# A helical minibinder against D-alanine--poly(phosphoribitol) ligase subunit 2

The surface covered by this binder was a small hydrophobic patch with an acidic rim, formed by two helices and their connecting loop in bacterial D-alanine--poly(phosphoribitol) ligase subunit 2. The binder was a helical protein of 93 residues.

Target sequence: MEKVRDFVTEYIQREYTISEQMDIMELNYIETGYIDSLGLVQFIATIEDEFAIEFTEDELENPDIKVVGKLIHLIEKKIDGREM

Starting binder sequence: SSPRERIRELLEELRAARRRAPFGRVEGRILMLLLIYIETDDKREKLGAARLIKEYARELAEIAGGDEEVRRLAERIEEVAEEIIEELEEEAQ

The two are predicted to dock like this:
Amino acid sequence: MEKVRDFVTEYIQREYTISEQMDIMELNYIETGYIDSLGLVQFIATIEDEFAIEFTEDELENPDIKVVGKLIHLIEKKIDGREM
Amino acid sequence: SSPRERIRELLEELRAARRRAPFGRVEGRILMLLLIYIETDDKREKLGAARLIKEYARELAEIAGGDEEVRRLAERIEEVAEEIIEELEEEAQ
């Protein structure tokens, strides 16, 4: 959904300037230093509260969660699974 | 026992508590912070993690309701976090 994409990308852009040459969907926001480890906890908390979802331990430990496009996909998948 | 050992004990207790109920948001946040504490060598990051663990443990105790096992676990997590914060602040003078 566009709502998830907008929320995630706007969150990252509020505190960090993203290069116009960078595809934000491919951005690893942890490895690039945009968000640190403690900031990741806050980011995940904000997402869980906004979309009323809960990440599992396996999902939180999966490195895919650190890449914008893959994180958006995971959020969308969890929203769809909850509504069913 | 060392702070690291106490944090590892909390991690194991938190994982065991998951069997009784769906893993909650607050428990997941505490889990992430316990792992960060264990993995980092940076005292500032350890202190930041411990302070957030304390905050989320208080929240967990509030939302535990009648689940006494979760409530006692939350209180224990908060207590350990407080001890670690005090120890780290004393080391910094």

All structures and binding effects described here were computed, and none was measured in an experiment.

In the starting model, binder helix 2 laid M32, L33 and I36 across target S37, L38, L40, V41, I44 and L60. Its R25 and R29 reached target E48 and D49, while its L31 and L35 rested against target E57 and E61, respectively. Helix 1 added salt bridges through R15 and R18, and E45 of helix 3 leaned on target L38.

Each mutant was compared with the parent sequence, meaning the best design up to that point. Substitutions are always in the binder, as are residues not identified as the target's.

## Helix 2 and its neighbours

L31→H + I36→M ranked far worse than the starting design. L31 had rested on target E57, and I36 on target S37 and L38. The mutant could not be placed reliably on the target, so its new contacts are unknown and neither substitution can be singled out.

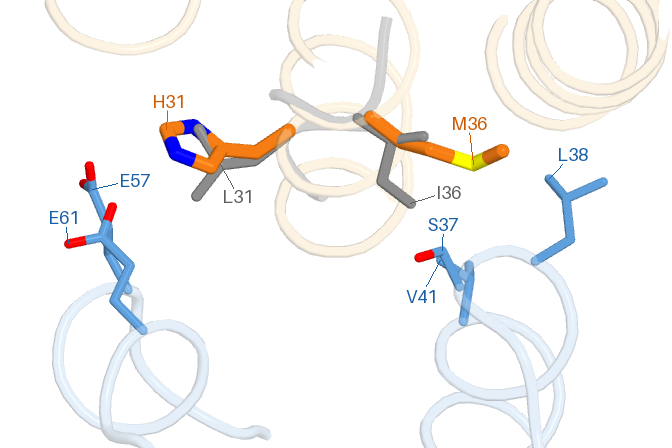
L31→H + I36→M near target S37, L38 and E57, with old side chains in gray, new ones in orange and target residues in blue. The close-ups each come from a single predicted structure, whose polar contacts are dashed; only those that persist from model to model count as bonds in the text.

G28→D + E45→Q gave a predicted loss. G28 had grazed target L60, and E45 had lain against target L38. Again no dependable binding mode emerged. An aspartate at 28 might add unwelcome bulk and charge beside an acidic surface, but that is conjecture.

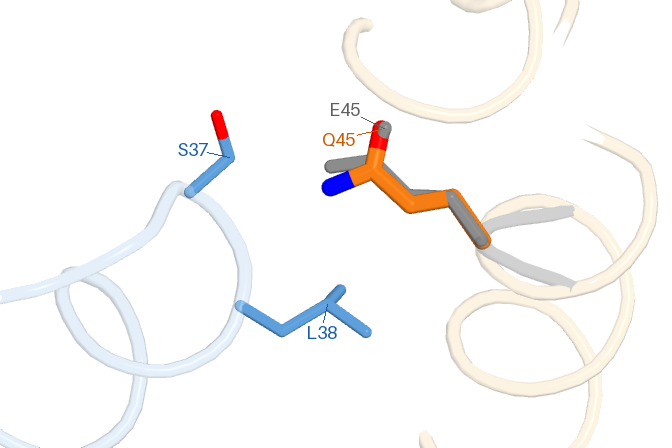
E45→Q near target S37 and L38, with the mutant laid onto the parent's pose.

With R25→A + Y56→K, the modelled interaction became far weaker. R25 had paired with target D49, lain along target E48, A52 and E54, and hydrogen-bonded to the backbone of target I53. Y56 had only brushed target V41 and A45. Alanine lacks both the reach and the charge of arginine, making it the likelier cause, although the mutant's placement was too uncertain to check.

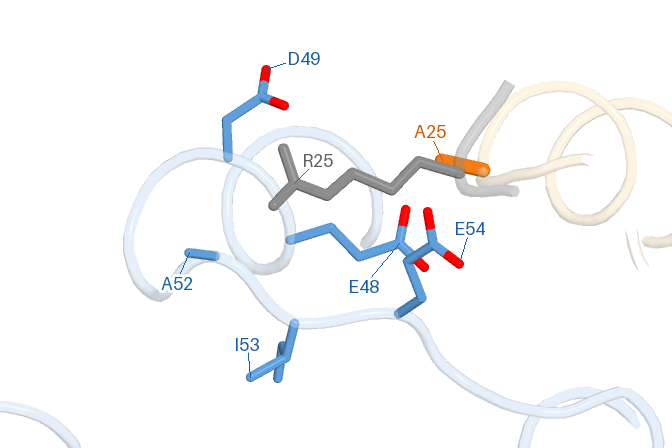
R25→A beside target E48, D49, A52, I53 and E54.

R29→N + L31→T produced a large predicted loss. R29 had covered target V41 and A45, hydrogen-bonded to the latter's backbone and formed salt bridges with target E48 and D49, while L31 had met target E57. A short, neutral asparagine could not supply those bridges, but this mutant also lacked a trustworthy model. The starting design remained the parent sequence.

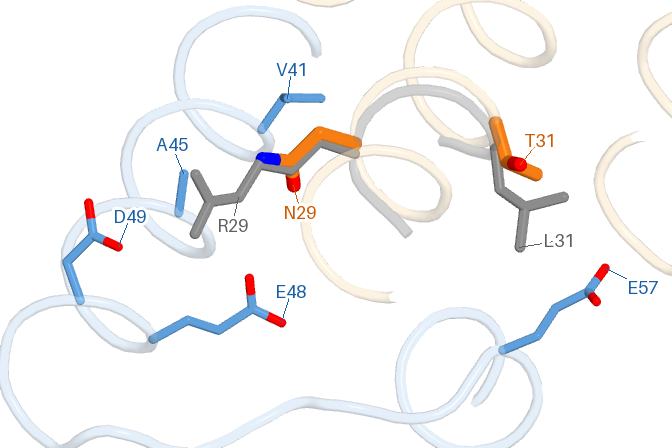
R29→N + L31→T beside target V41, A45, E48, D49 and E57.

## The flanks at target L38 and E57

L35→K + L52→M ranked better. L35 had rested against target E61, whereas lysine lay along target E57 and formed salt bridges with both glutamates. On helix 3, L52 had scarcely reached target L38, whereas the longer, flexible methionine settled against target L38, V41 and Q42. Elsewhere, R18 gained a salt bridge to target E54, and L31 eased away from target E57. Charge pairing and fuller packing could both have contributed, and both substitutions entered the parent sequence.

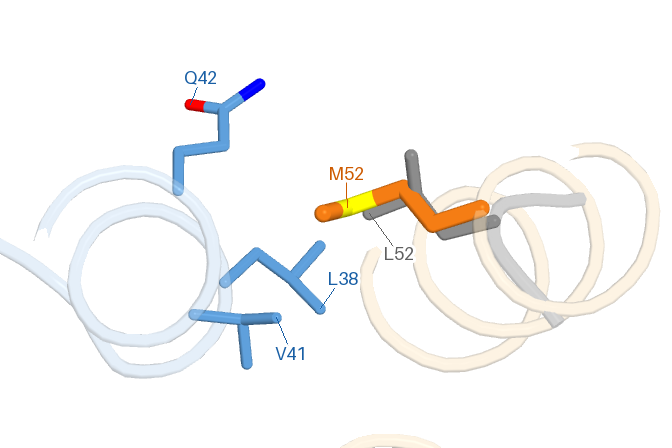
L52→M beside target L38, V41 and Q42.

R18→E + I36→S weakened the modelled interaction. The charge reversal removed the bridge to target E54 and left residue 18 without a lasting partner. Serine only skimmed target S37 and L38, which isoleucine had covered, and E45 also lost its packing against target L38. Either substitution could account for the result.

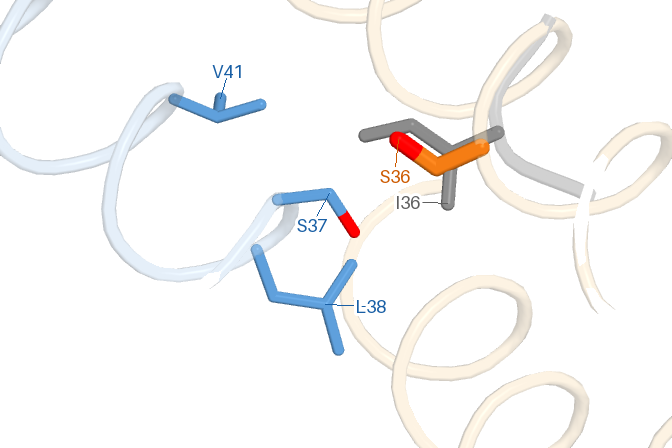
I36→S beside target S37, L38 and V41.

K35→I + M52→L ranked far worse. Isoleucine gave up the bridges to target E57 and E61 and found no replacement. Leucine at 52 made only glancing contact with target L38 and Q42 and no longer reached target V41. L31 returned to target E57, evidently without compensating.

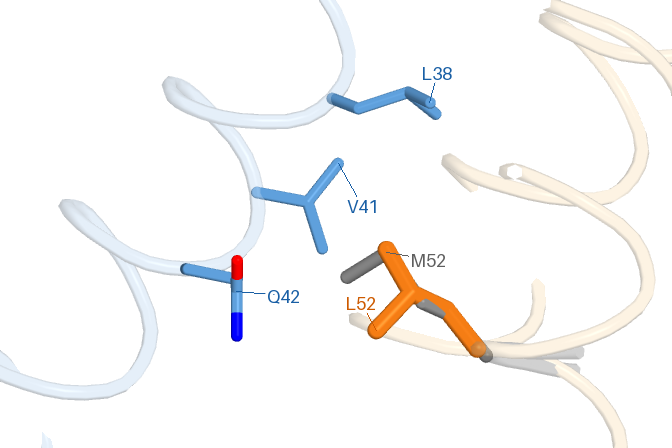
M52→L beside target L38, V41 and Q42.

For L10→I + K35→L, the result was a predicted loss. Neither side chain at 10 engaged the target, while leucine at 35 traded the bridges to target E57 and E61 for a faint touch on the latter. With M52 still present, this suggested that the lysine mattered in its own right, though an effect of I10 within the binder cannot be excluded.

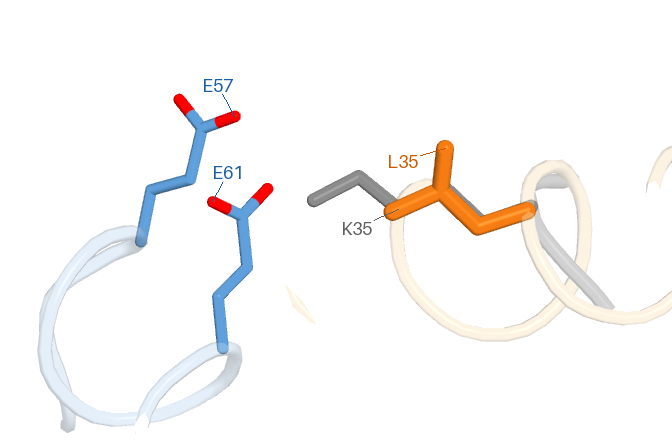
K35→L beside target E57 and E61.

E12→A + L31→I brought a predicted gain. Residue 12 had no persistent target contact in either form, and isoleucine at 31 grazed target E57 just as leucine had, so the direct contacts do not explain the result. New hydrogen bonds did appear elsewhere, from R18 to the backbone of target F55 and from R25 to that of target A52, perhaps reflecting a small shift in seating. Both substitutions were carried forward, joining K35 and M52 in the parent sequence.

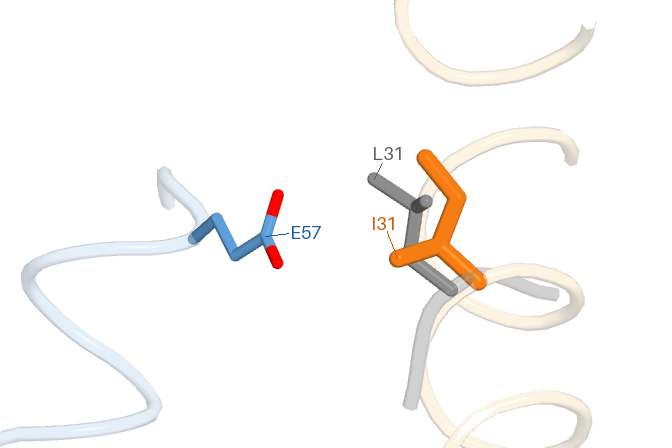
L31→I beside target E57.

I36→N + A49→D made the modelled interaction much weaker. Asparagine kept only marginal contact with target S37 and L38, and aspartate, like the alanine before it, hardly reached target L38. E45 lost its packing there, and the backbone hydrogen bonds to target F55 and A52 disappeared. Polar groups were probably poor company for the target leucine.

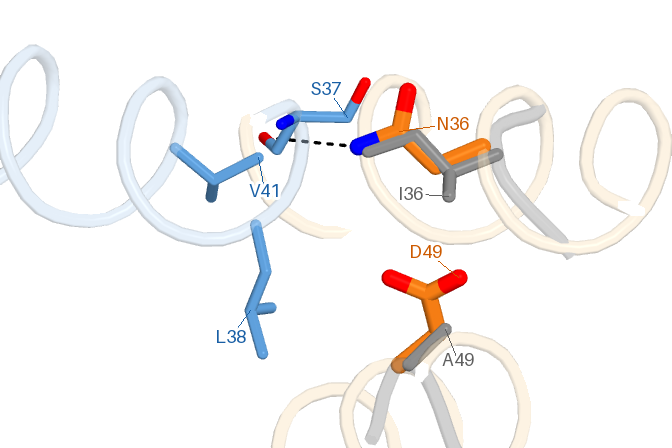
I36→N + A49→D beside target S37, L38 and V41.

## The acidic rim and connecting loop

R25→I + R29→V led to a large predicted loss. Isoleucine still lay against target E48 and valine against target A45, but the salt bridges to target E48 and D49 were gone. So was the hold of residue 25 on the target loop from A52 to E54, along with the bond from R18 to target F55. Hydrophobic contact alone seemed insufficient on this rim.

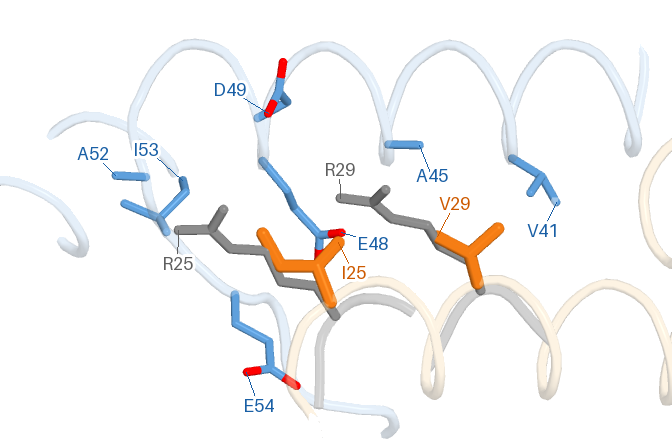
R25→I + R29→V beside target A45, E48, D49 and the loop from A52 to E54.

The R29→E + G48→N mutant ranked far worse. Glutamate fitted against target V41 and A45, but it replaced the bridges to target E48 and D49 with a negative charge close to the former. R25 also lost its backbone bonds to target A52 and I53. Residue 48 only brushed target L38 before and after, so the charge reversal is the more plausible cause.

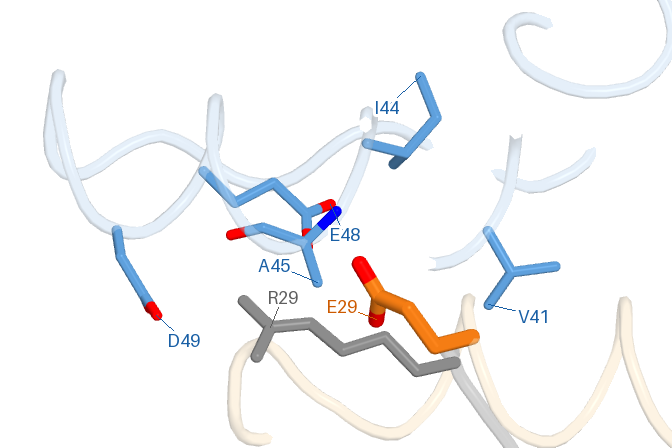
R29→E beside target V41, A45, E48 and D49.

After R18→E + Y56→Q, the modelled interaction was far weaker. Glutamate could neither pair with target E54 nor donate a hydrogen bond to the backbone of target F55, and glutamine lost the tyrosine's light contact with target V41 and A45. The bond from R25 to target A52 and the packing of M52 on target Q42 went too. Both mutants carrying E18 fared poorly, consistent with a preference for positive charge here.

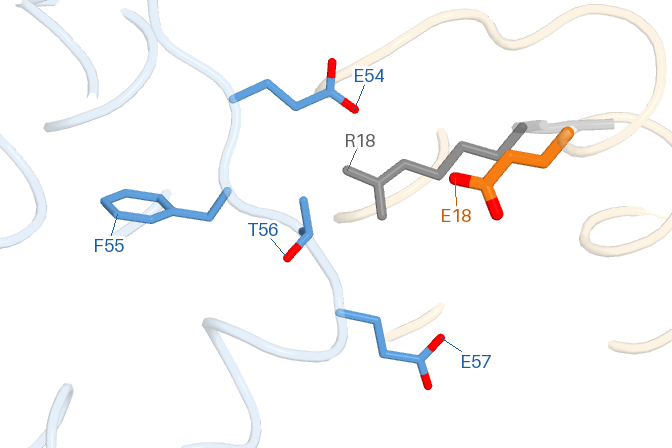
R18→E beside target E54, F55, T56 and E57.

## The hydrophobic centre and its charged borders

K35→L + I36→L gave a large predicted loss. Leucine at 36 still covered target S37 and L38, but leucine at 35 surrendered the bridges to target E57 and E61. R25 shifted a backbone bond from target A52 to target E48, R18 released target F55, and E45 came near the like charge of target D36. The missing lysine is the simplest explanation, although the altered branching at 36 may have contributed.

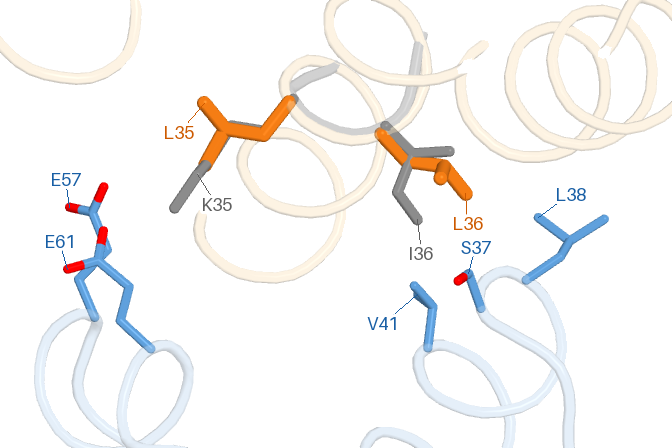
K35→L + I36→L beside target S37, L38, E57 and E61.

R18→K + R29→I ranked worse. Lysine preserved the bridge to target E54 but not the backbone bond to target F55, possibly because arginine's broader guanidinium group serves both more easily. Isoleucine stayed on target A45 without pairing with target E48 or D49, and R25 lost its bonds to the target loop backbone. The cost cannot be divided between the substitutions.

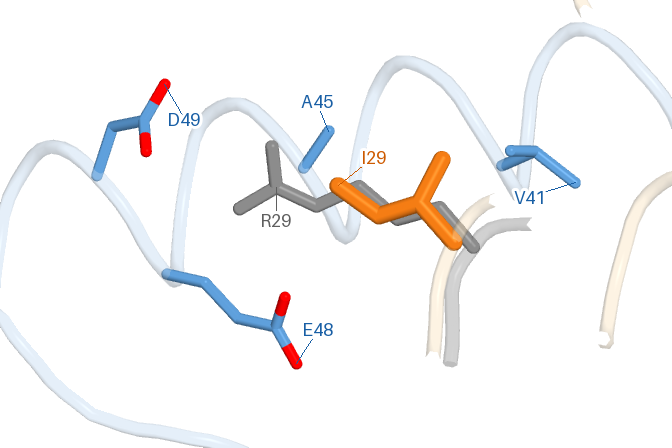
R29→I beside target V41, A45, E48 and D49.

M32→I + M52→W greatly weakened the modelled interaction. M32 had reached among target L40, V41, I44 and L60, whereas the shorter, branched isoleucine retained only target V41 and L60. Tryptophan, despite its size, kept none of the packing on target L38, V41 and Q42, and R25 again let go of the loop backbone. Both sites may suit a long, flexible side chain.

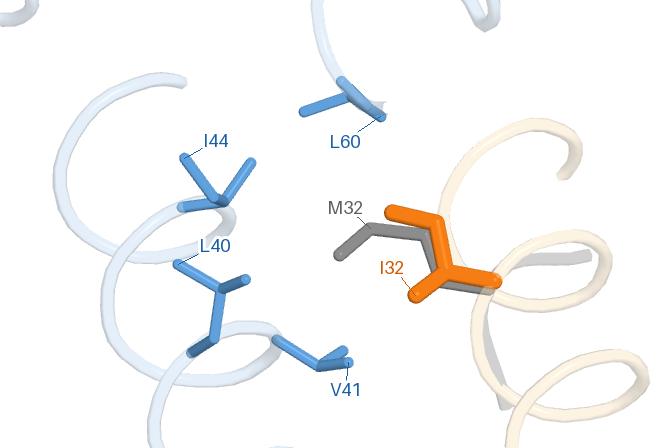
M32→I beside target L40, V41, I44 and L60.

K35→L + G48→A ranked far worse. Leucine again forfeited the bridges to target E57 and E61, while alanine, like glycine, merely grazed target L38. R25 exchanged its backbone bonds to target A52 and I53 for one to target E48. The result fitted the other lysine replacements, though a cost from the added methyl group at 48 remains possible.

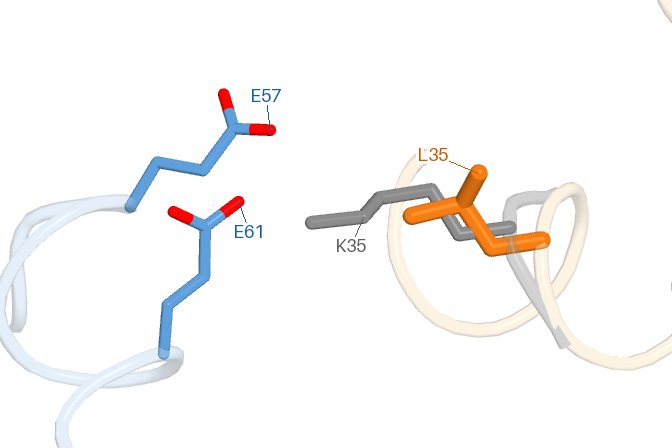
K35→L beside target E57 and E61.

## The whole interface

The best design overall carried E12→A + L31→I + L35→K + L52→M. It ranked far better than the start, and its interface was predicted with confidence.

Final binder sequence: SSPRERIRELLAELRAARRRAPFGRVEGRIIMLLKIYIETDDKREKLGAARMIKEYARELAEIAGGDEEVRRLAERIEEVAEEIIEELEEEAQ

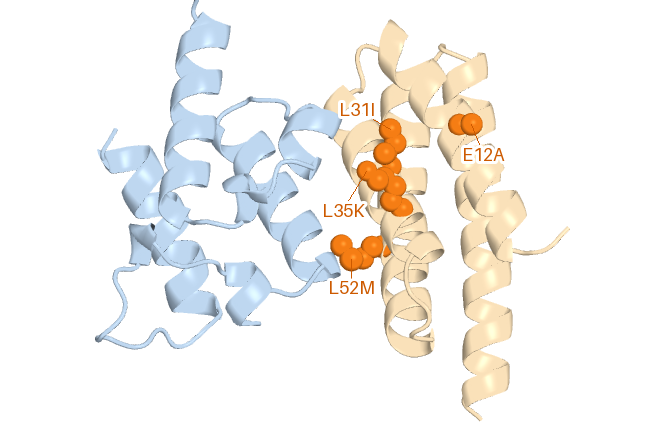
The whole final complex, with the target in pale blue, the binder in pale orange and side chains that differ from the start as orange spheres.

The predictions favored a hydrophobic centre bordered by long, positively charged side chains, although paired substitutions make each position's role an inference. In the centre, they favored flexible methionines at 32, among target L40, V41, I44 and L60, and at 52, against target L38, V41 and Q42. I36 covered target S37 and L38, with L33 and E45 completing the packing. On the rim, they favored K35 for target E57 and E61, R29 for target E48 and D49, and arginines at 18 and 25 that combined salt bridges with hydrogen bonds to the loop backbone. R15, never varied, also paired with target E57, while A12 and I31 had no clear direct role.

The predictions argued against acidic or uncharged residues at 18, 25, 29 or 35, small polar residues at 36, and branched or bulky replacements for the methionines. Designs ranked best when flexible nonpolar side chains filled the patch and lysine or arginine met the carboxylates around it.